Student: The target is a BEN domain-containing protein from Dreissena polymorpha: MKAIKRNGYKKHNPIKQPMVQSPISGNIVQRDTVAAIHESTEVTEKIVSEIIQYETRLPKALAKAMRAVFTRQQLAECSFKGGITTKGLPRLGLPVAERDTIIDVISRHFEVDKPVVEQKMRSALHRFYLMFK

The starting antibody Fv, numbered sequentially along its heavy (HC) and light (LC) chains, is: VH: EVQLQESGPSLVKPSQTLSLTCSVTGDSDTERYLSWIRKFPGNKLEYMGYISSLGETLYHPSLKSRISITRDTSKNQYYLQLNSVTTEDTATYYCARYRYSYWGQGTSVTVSS VL: DIVLTQSPATLSVTPGDSVSLSCRASQSVRFFLHWYQQKSHESPRLLIKYADFLHSGIPSRFSGSGSGTDFTLSINSVETEDFGMYFCQQHYDDLLTFGGGTKLEIK

Modelled complex:
Amino acid sequence: MKAIKRNGYKKHNPIKQPMVQSPISGNIVQRDTVAAIHESTEVTEKIVSEIIQYETRLPKALAKAMRAVFTRQQLAECSFKGGITTKGLPRLGLPVAERDTIIDVISRHFEVDKPVVEQKMRSALHRFYLMFK
Amino acid sequence: EVQLQESGPSLVKPSQTLSLTCSVTGDSDTERYLSWIRKFPGNKLEYMGYISSLGETLYHPSLKSRISITRDTSKNQYYLQLNSVTTEDTATYYCARYRYSYWGQGTSVTVSS
Amino acid sequence: DIVLTQSPATLSVTPGDSVSLSCRASQSVRFFLHWYQQKSHESPRLLIKYADFLHSGIPSRFSGSGSGTDFTLSINSVETEDFGMYFCQQHYDDLLTFGGGTKLEIK
């Protein structure tokens, strides 16, 4: 276990925490999330880059990035873009800003076209749905 | 492990076409870009361009009228063609993948009469 | 395209000195800035990725800093094996560009 011990690997999330306004959503003030959860696009890019920097396999790197950015509930219940299920029920999509940031960073890092990364993210979401069901 | 090997002529006459091949082994991943870079005498690097897994290319603007990057995915080979060369195209040519992790050894090309 | 300007062009030092090399971008590249070393007759070697992440196998005397348009590569206590060319490279834009290089040479 050669974990890179960074300052960002703090001990753990306390249950009680102040909400922090995200720069990307600056017209909405929410305090239920520590700074890491309502991060700007640039902060999200750095976090994803740090997580994947030693990964040589895109599917693994993508899954790690998704776990680091999205909640377990989002991974289990959201589709890529949202909409209506085949049974006619509404289904939320992944948060667009964070989703697209992951795709962009993965695409740059592995030098793979964004549509290809998108398809792999759709596949990863299906696997998360099955895993958390 | 990924390995890249450039091959082609070491001497080309002015006004001719330079043709180089990059052979990729140890990596069956055809979804990544393949890039060409050259280093001039005087140690300046120039990113020449890439070809994507979808066959899309991007070329340095100064080369756009003369350069072609193509591929044969069944052979895992990539090709650089540079038309109408001059002595200013004398350089060491590299193919690279994953932008900075896998470079070929480079092939030295001299353009002279 | 994004122009990267490296300075100084040449840096003459004695082994044991600590040095800093500058790379400045014509527009923001955020942190998508990488550093390479190239010794005579070798292929370029990645040192630092994403402005400040040390690449695997690179000695800890190398470090990077900066974001946006102003970046620095630092070498703490230069060793004789460190002499050679150093290049910055941006991957913010699809058209990748390199800096003009800094030659690190023995004084």

All structures and changes in binding here come from computation, not measurement. What do HC Arg32Val, HC Tyr98Gly and LC His91Asn do?

Tutor: Predicted affinity is far lower, and no reliable pose emerges. HC Arg32 and HC Tyr98 normally hydrogen-bond to the target's backbone and rest against its Phe110, while LC His91 contacts target Arg108. Smaller side chains probably give up too much of that support.

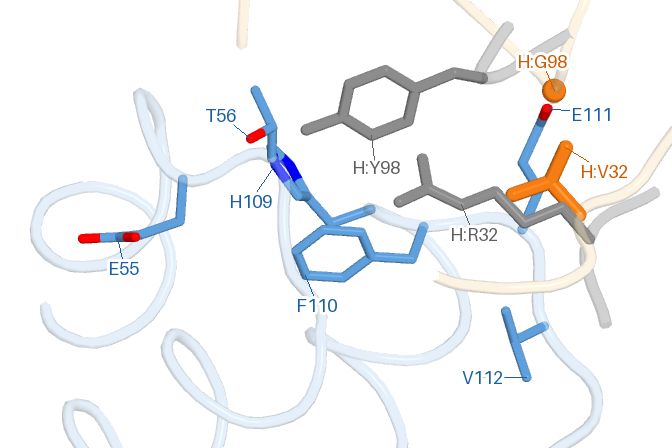
HC Tyr98Gly and Arg32Val on the earlier pose near target Thr56 and Phe110, with old side chains gray, new ones orange and target residues blue. The close-ups each come from a single predicted structure, whose polar contacts are dashed; only those that persist from model to model count as bonds in the text.

Student: What about HC Tyr98Phe with LC Tyr50Phe?

Tutor: Again predicted affinity is much lower, with no dependable pose. The rings remain, but the hydroxyls that bond to the target's Glu55 backbone and His109, respectively, are gone. At least one seems to matter here.

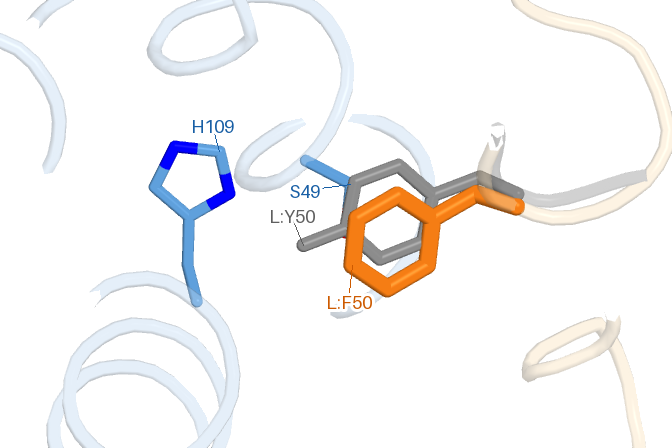
LC Tyr50Phe on the earlier pose, beside target Ser49 and His109.

Student: And LC Tyr50Ile with LC Leu96Asn?

Tutor: Predicted affinity is about unchanged, so the start remains the working design. In a shifted pose, LC Ile50 loses the bond to target His109 but touches Gln53 as well as Ser49, which may compensate. That bond thus looks dispensable. Neither residue at LC 96 makes lasting contact.

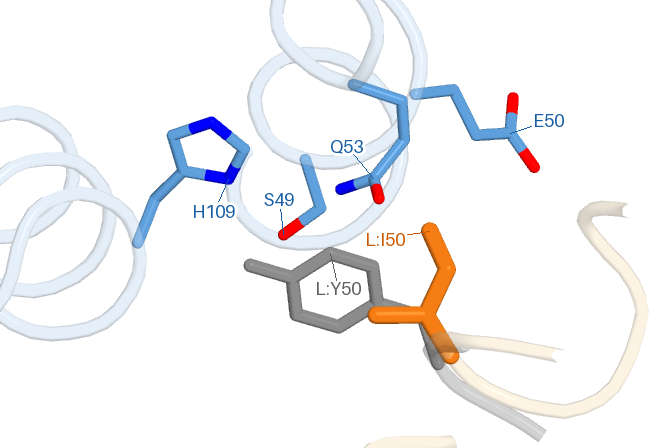
LC Tyr50Ile with target Ser49, Gln53 and His109.

Student: How do HC Thr30Ser, HC Tyr33Arg and LC His55Glu fare?

Tutor: They give higher predicted affinity and enter the working design. HC Arg33 keeps the backbone bond to target Glu111 and replaces a hydrogen bond to Asp113 with a salt bridge. That charge pairing plausibly helps, though the other two mutations, which make no stable contact, could contribute.

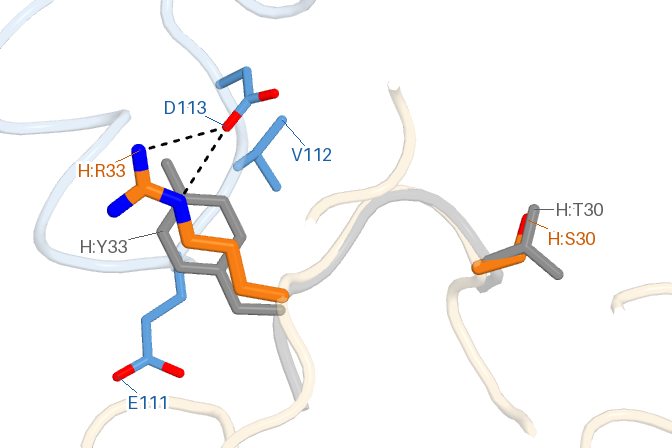
HC Tyr33Arg and Thr30Ser with target Glu111, Val112 and Asp113.

Student: What happens with HC Leu54Pro, LC Phe31Arg and LC Phe32Met?

Tutor: Predicted affinity is lower. LC Phe31 lies against target Glu45, Lys46 and Ser49, whereas arginine brings a positive charge near that lysine. Proline gives up most of HC Leu54's packing on target Asp113, Pro115 and Val116. The pose shifts, but LC Met32 keeps its contacts, so repulsion and lost packing are the likelier causes.

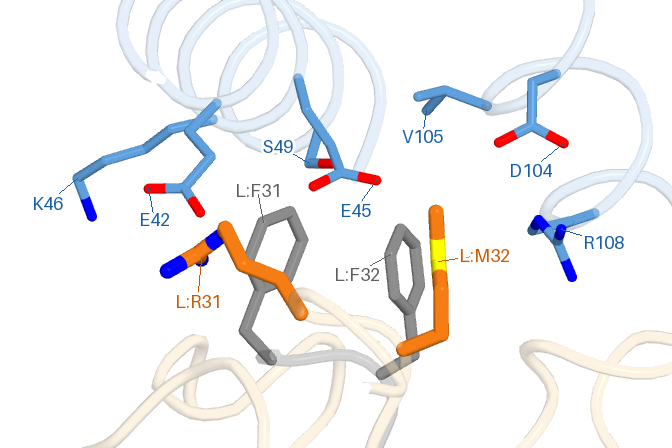
LC Phe31Arg and Phe32Met with target Glu45, Lys46 and Arg108.

Student: What about HC Glu31Asp and LC Phe32Tyr?

Tutor: This round brings higher predicted affinity, and both are kept. LC Tyr32 still leans on target Arg108 and now hydrogen-bonds to it and Glu45, so a hydroxyl appears to suit this charged patch. HC Asp31 retains the salt bridge to target Lys120 and adds contact with Val116. Either mutation could be responsible.

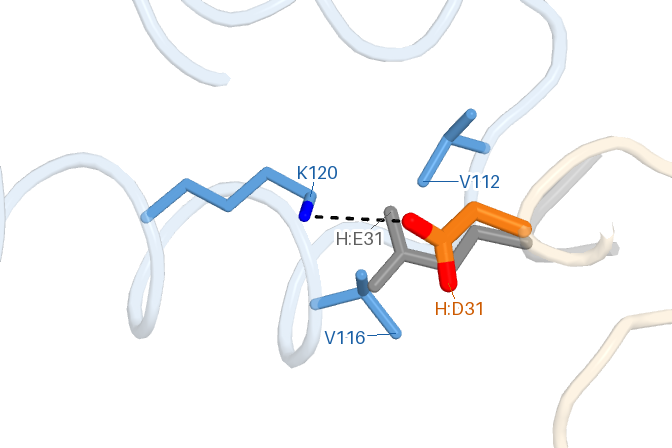
HC Glu31Asp with target Val112, Val116 and Lys120.

Student: And HC Ser28Pro, HC Ser52Asn and HC Ser101Val?

Tutor: Predicted affinity comes out lower. HC Asn52 bonds to target Asp113 as serine does, and also packs against it, while the other two sites have no regular contact. The cost may be indirect: HC Leu54 leaves target Asp113 and Val116, and LC Tyr32 loses its bond to target Glu45.

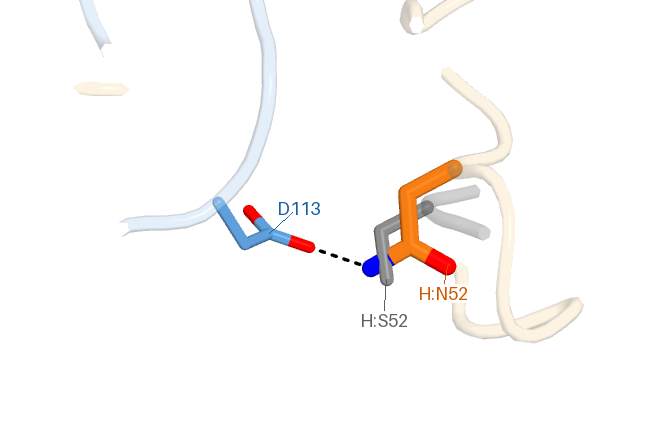
HC Ser52Asn beside target Asp113.

Student: What if HC Ser52Asn comes with LC Phe53Leu?

Tutor: That pair also has lower predicted affinity. LC Phe53 covers target Lys46, Ser49, Glu50 and Gln53, but leucine reaches only Lys46 and Glu50. HC Asn52 again presses on target Asp113, and as the pose shifts HC Leu54 loses the same packing, suggesting that asparagine displaces it in this setting.

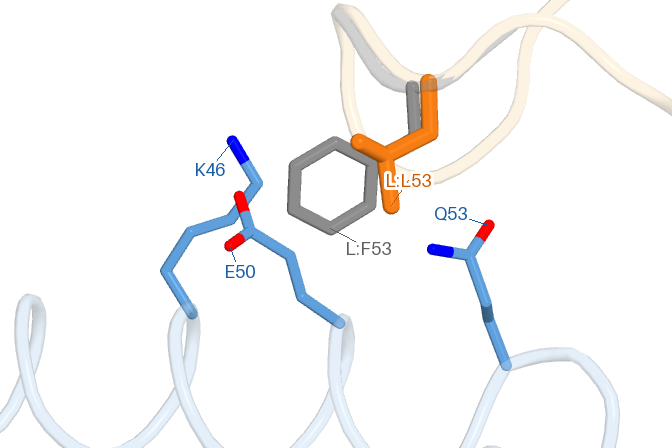
LC Phe53Leu near target Lys46, Glu50 and Gln53, with the old binder laid onto the new pose.

Student: How about HC Arg33Ser, LC Phe53Leu and LC His91Asp?

Tutor: Predicted affinity is far lower, and the binder cannot be placed reliably. The mutations remove the arginine paired with target Asp113, the ring lying along its helix, and the histidine against its Arg108 and Glu111. Disturbing all of these together may be too much for this pose.

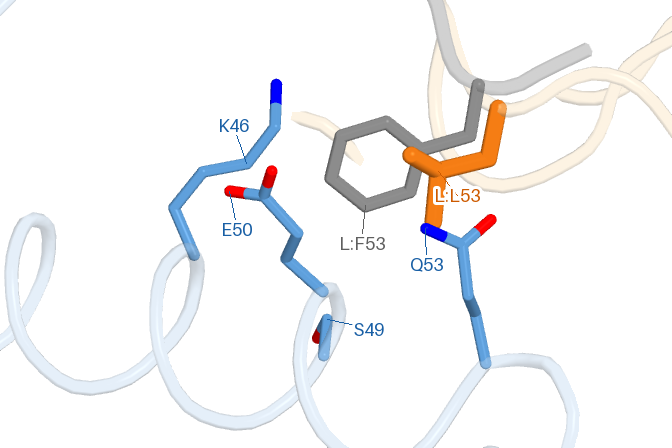
LC Phe53Leu on the earlier pose, with target Lys46, Ser49, Glu50 and Gln53.

Student: What do HC Arg32Leu, HC Arg33Ser and HC Ser52Asn give?

Tutor: Higher predicted affinity, and a new working design. HC Leu32 trades a bond to the target's Thr56 backbone for packing on Thr56, and stays against Phe110. HC Ser33 and HC Asn52 bond to target Glu111 in place of Asp113. The pose shifts: HC Asp31 leaves target Lys120 for Thr56 and Arg57, and HC Asp29 also reaches that arginine. This joint rearrangement may be why two mutations from unsuccessful rounds now fit.

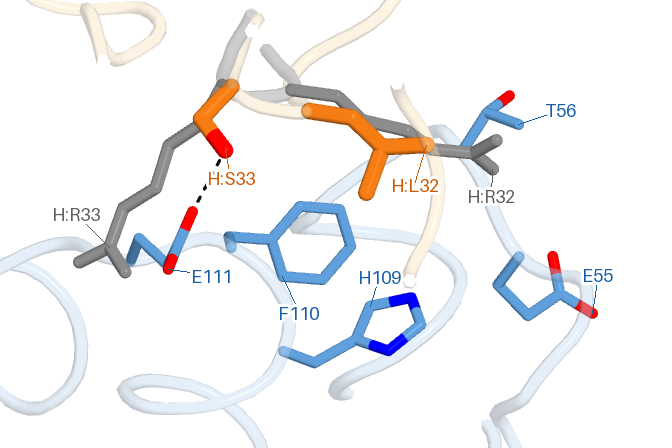
HC Arg32Leu and Arg33Ser near target Thr56, Phe110 and Glu111, with the old binder laid onto the new pose.

Student: And HC Leu32Arg with LC Asp52Tyr and LC Ser56Asp?

Tutor: Predicted affinity is much lower, with no trustworthy pose. Tyrosine cannot make LC Asp52's salt bridge to target Lys46, and arginine may no longer fit where leucine meets target Thr56 and Phe110. LC Ser56 only grazes target Tyr54, so it has little contact to lose.

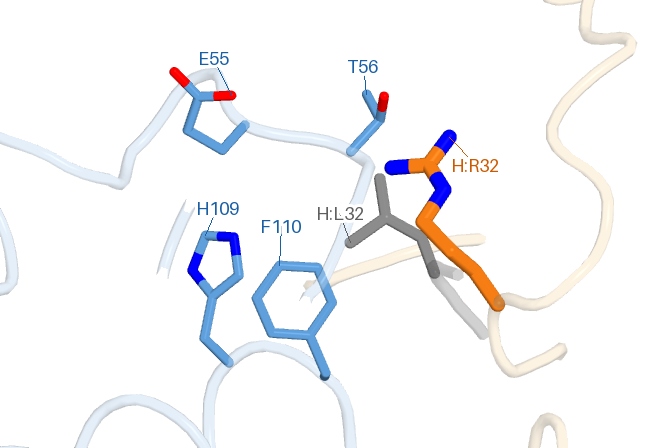
HC Leu32Arg with target Thr56, His109 and Phe110.

Student: What about HC Leu32Met and LC Asp52Ala?

Tutor: The result is lower predicted affinity. Methionine keeps leucine's contacts and adds target His109, but alanine drops the salt bridge to target Lys46. LC Tyr32 and LC Tyr50 also lose bonds to target Arg108 and Lys46, respectively. The missing charge pair is a plausible cause, though it is not tested alone.

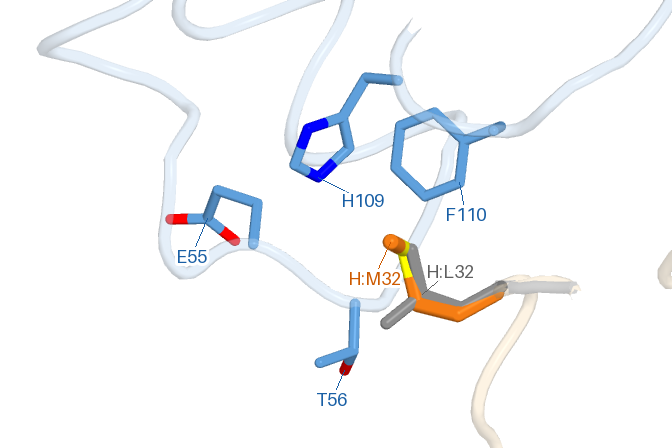
HC Leu32Met with target Thr56, His109 and Phe110.

Student: How do HC Leu32Tyr, HC Glu56Asn and LC His91Glu do?

Tutor: Predicted affinity is far lower. In a shifted pose, LC Glu91 loses histidine's contacts with target Glu111, and LC bonds to target Tyr54 and Lys46 disappear. Yet HC Tyr32 gains bonds to target Gln53, Glu55 and His109, and HC Asn56 removes a negative charge near target Asp113. The contacts do not explain so large a drop.

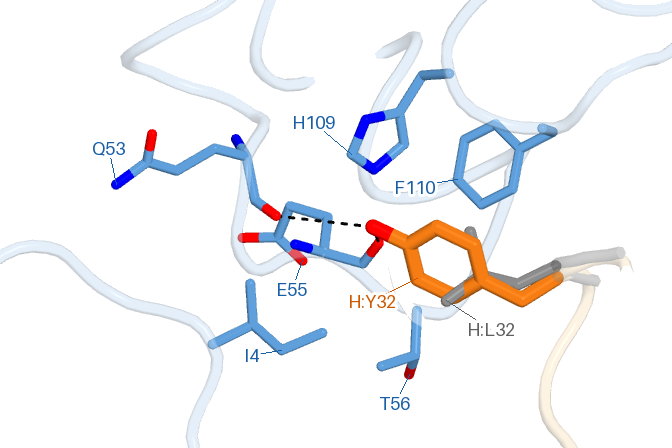
HC Leu32Tyr near target Gln53, Glu55 and His109, with the old binder laid onto the new pose.

Student: What happens with LC Phe53Leu and LC His91Asp?

Tutor: Predicted affinity is higher, and both join the working design. The pose shifts, with LC Leu53 touching target Glu50 as phenylalanine does. LC Asp91 keeps its backbone bond to target Arg108 but loses Glu111. A negative charge near that arginine might help, though no new contact accounts for the gain. The same pair fares badly alongside HC Arg33Ser before the HC rearrangement, so context seems to matter.

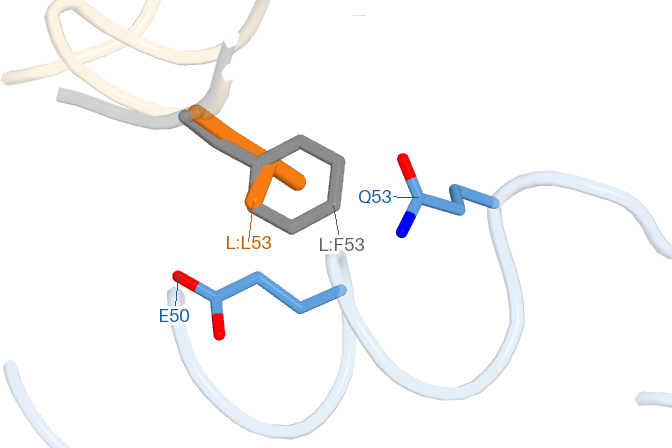
LC Phe53Leu with target Glu50 and Gln53.

Student: And HC Ser28Pro with HC Tyr100Leu?

Tutor: They leave predicted affinity far lower, with a different pose. Neither original residue holds the target steadily, nor does the proline, and HC Leu100 merely brushes target Glu111. Direct contacts offer no explanation, but the mutations may alter loop shape.

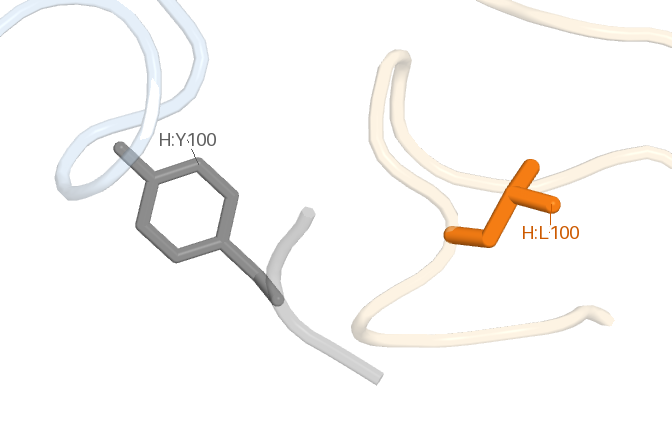
HC Tyr100Leu, with the old binder laid onto the new pose and no target residue close enough to draw.

Student: What about LC Phe31Asp and LC Asp52Leu?

Tutor: Predicted affinity is much lower here too. The binder sits differently, and neither new residue keeps a stable contact. Losing both the ring against target Glu45 and Lys46 and the salt bridge to Lys46 probably loosens the hold on that helix.

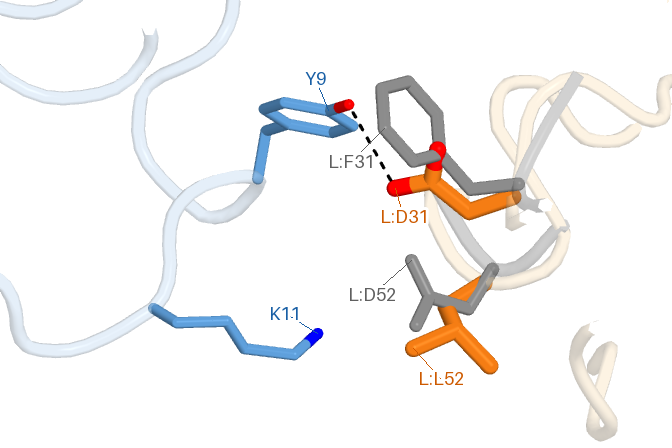
LC Phe31Asp and Asp52Leu with target Tyr9 and Lys11, the old binder laid onto the new pose.

Student: Which design is best overall?

Tutor: The working design from round fourteen, with far higher predicted affinity than the start. It carries HC Thr30Ser, Glu31Asp, Arg32Leu, Tyr33Ser and Ser52Asn, plus LC Phe32Tyr, Phe53Leu, His55Glu and His91Asp: VH: EVQLQESGPSLVKPSQTLSLTCSVTGDSDSDLSLSWIRKFPGNKLEYMGYINSLGETLYHPSLKSRISITRDTSKNQYYLQLNSVTTEDTATYYCARYRYSYWGQGTSVTVSS VL: DIVLTQSPATLSVTPGDSVSLSCRASQSVRFYLHWYQQKSHESPRLLIKYADLLESGIPSRFSGSGSGTDFTLSINSVETEDFGMYFCQQDYDDLLTFGGGTKLEIK

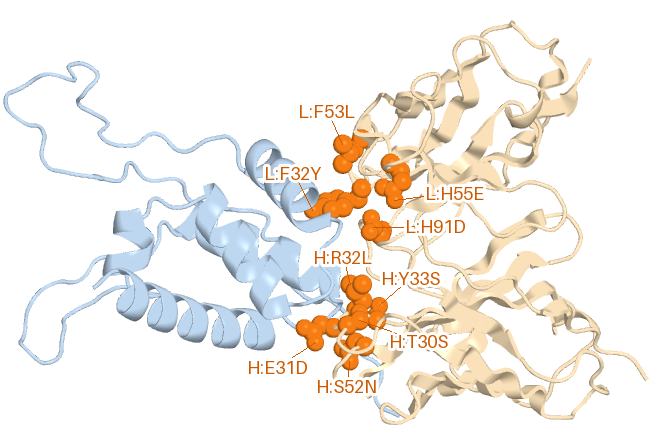
The whole final complex, target pale blue and binder pale orange, with side chains that differ from the start as orange spheres.

Student: So what does this target want from a binder?

Tutor: The predictions favor leucine at HC 32 against target Thr56 and Phe110, and small polar residues at HC 33 and 52 bonding to target Glu111, which also pairs with HC Arg99. HC Asp29 and Asp31 hold the target around Arg57, while HC Leu54 covers target Val112 and Val116.

On the LC, they favor a ring at 31 against target Glu45 and Lys46, tyrosine at 32 linking target Glu45 and Arg108, and an acid at 52 facing target Lys46. LC Arg30 pairs with target Glu45, and the backbone at LC 91 and 92 holds target Arg108.

They disfavor combinations that put a charge at LC 31, remove LC Asp52, or replace HC Tyr98 or Tyr100, even though those tyrosines make no steady target contact in the final pose. Every round combines mutations, so each preference is an inference that may depend on its neighbors.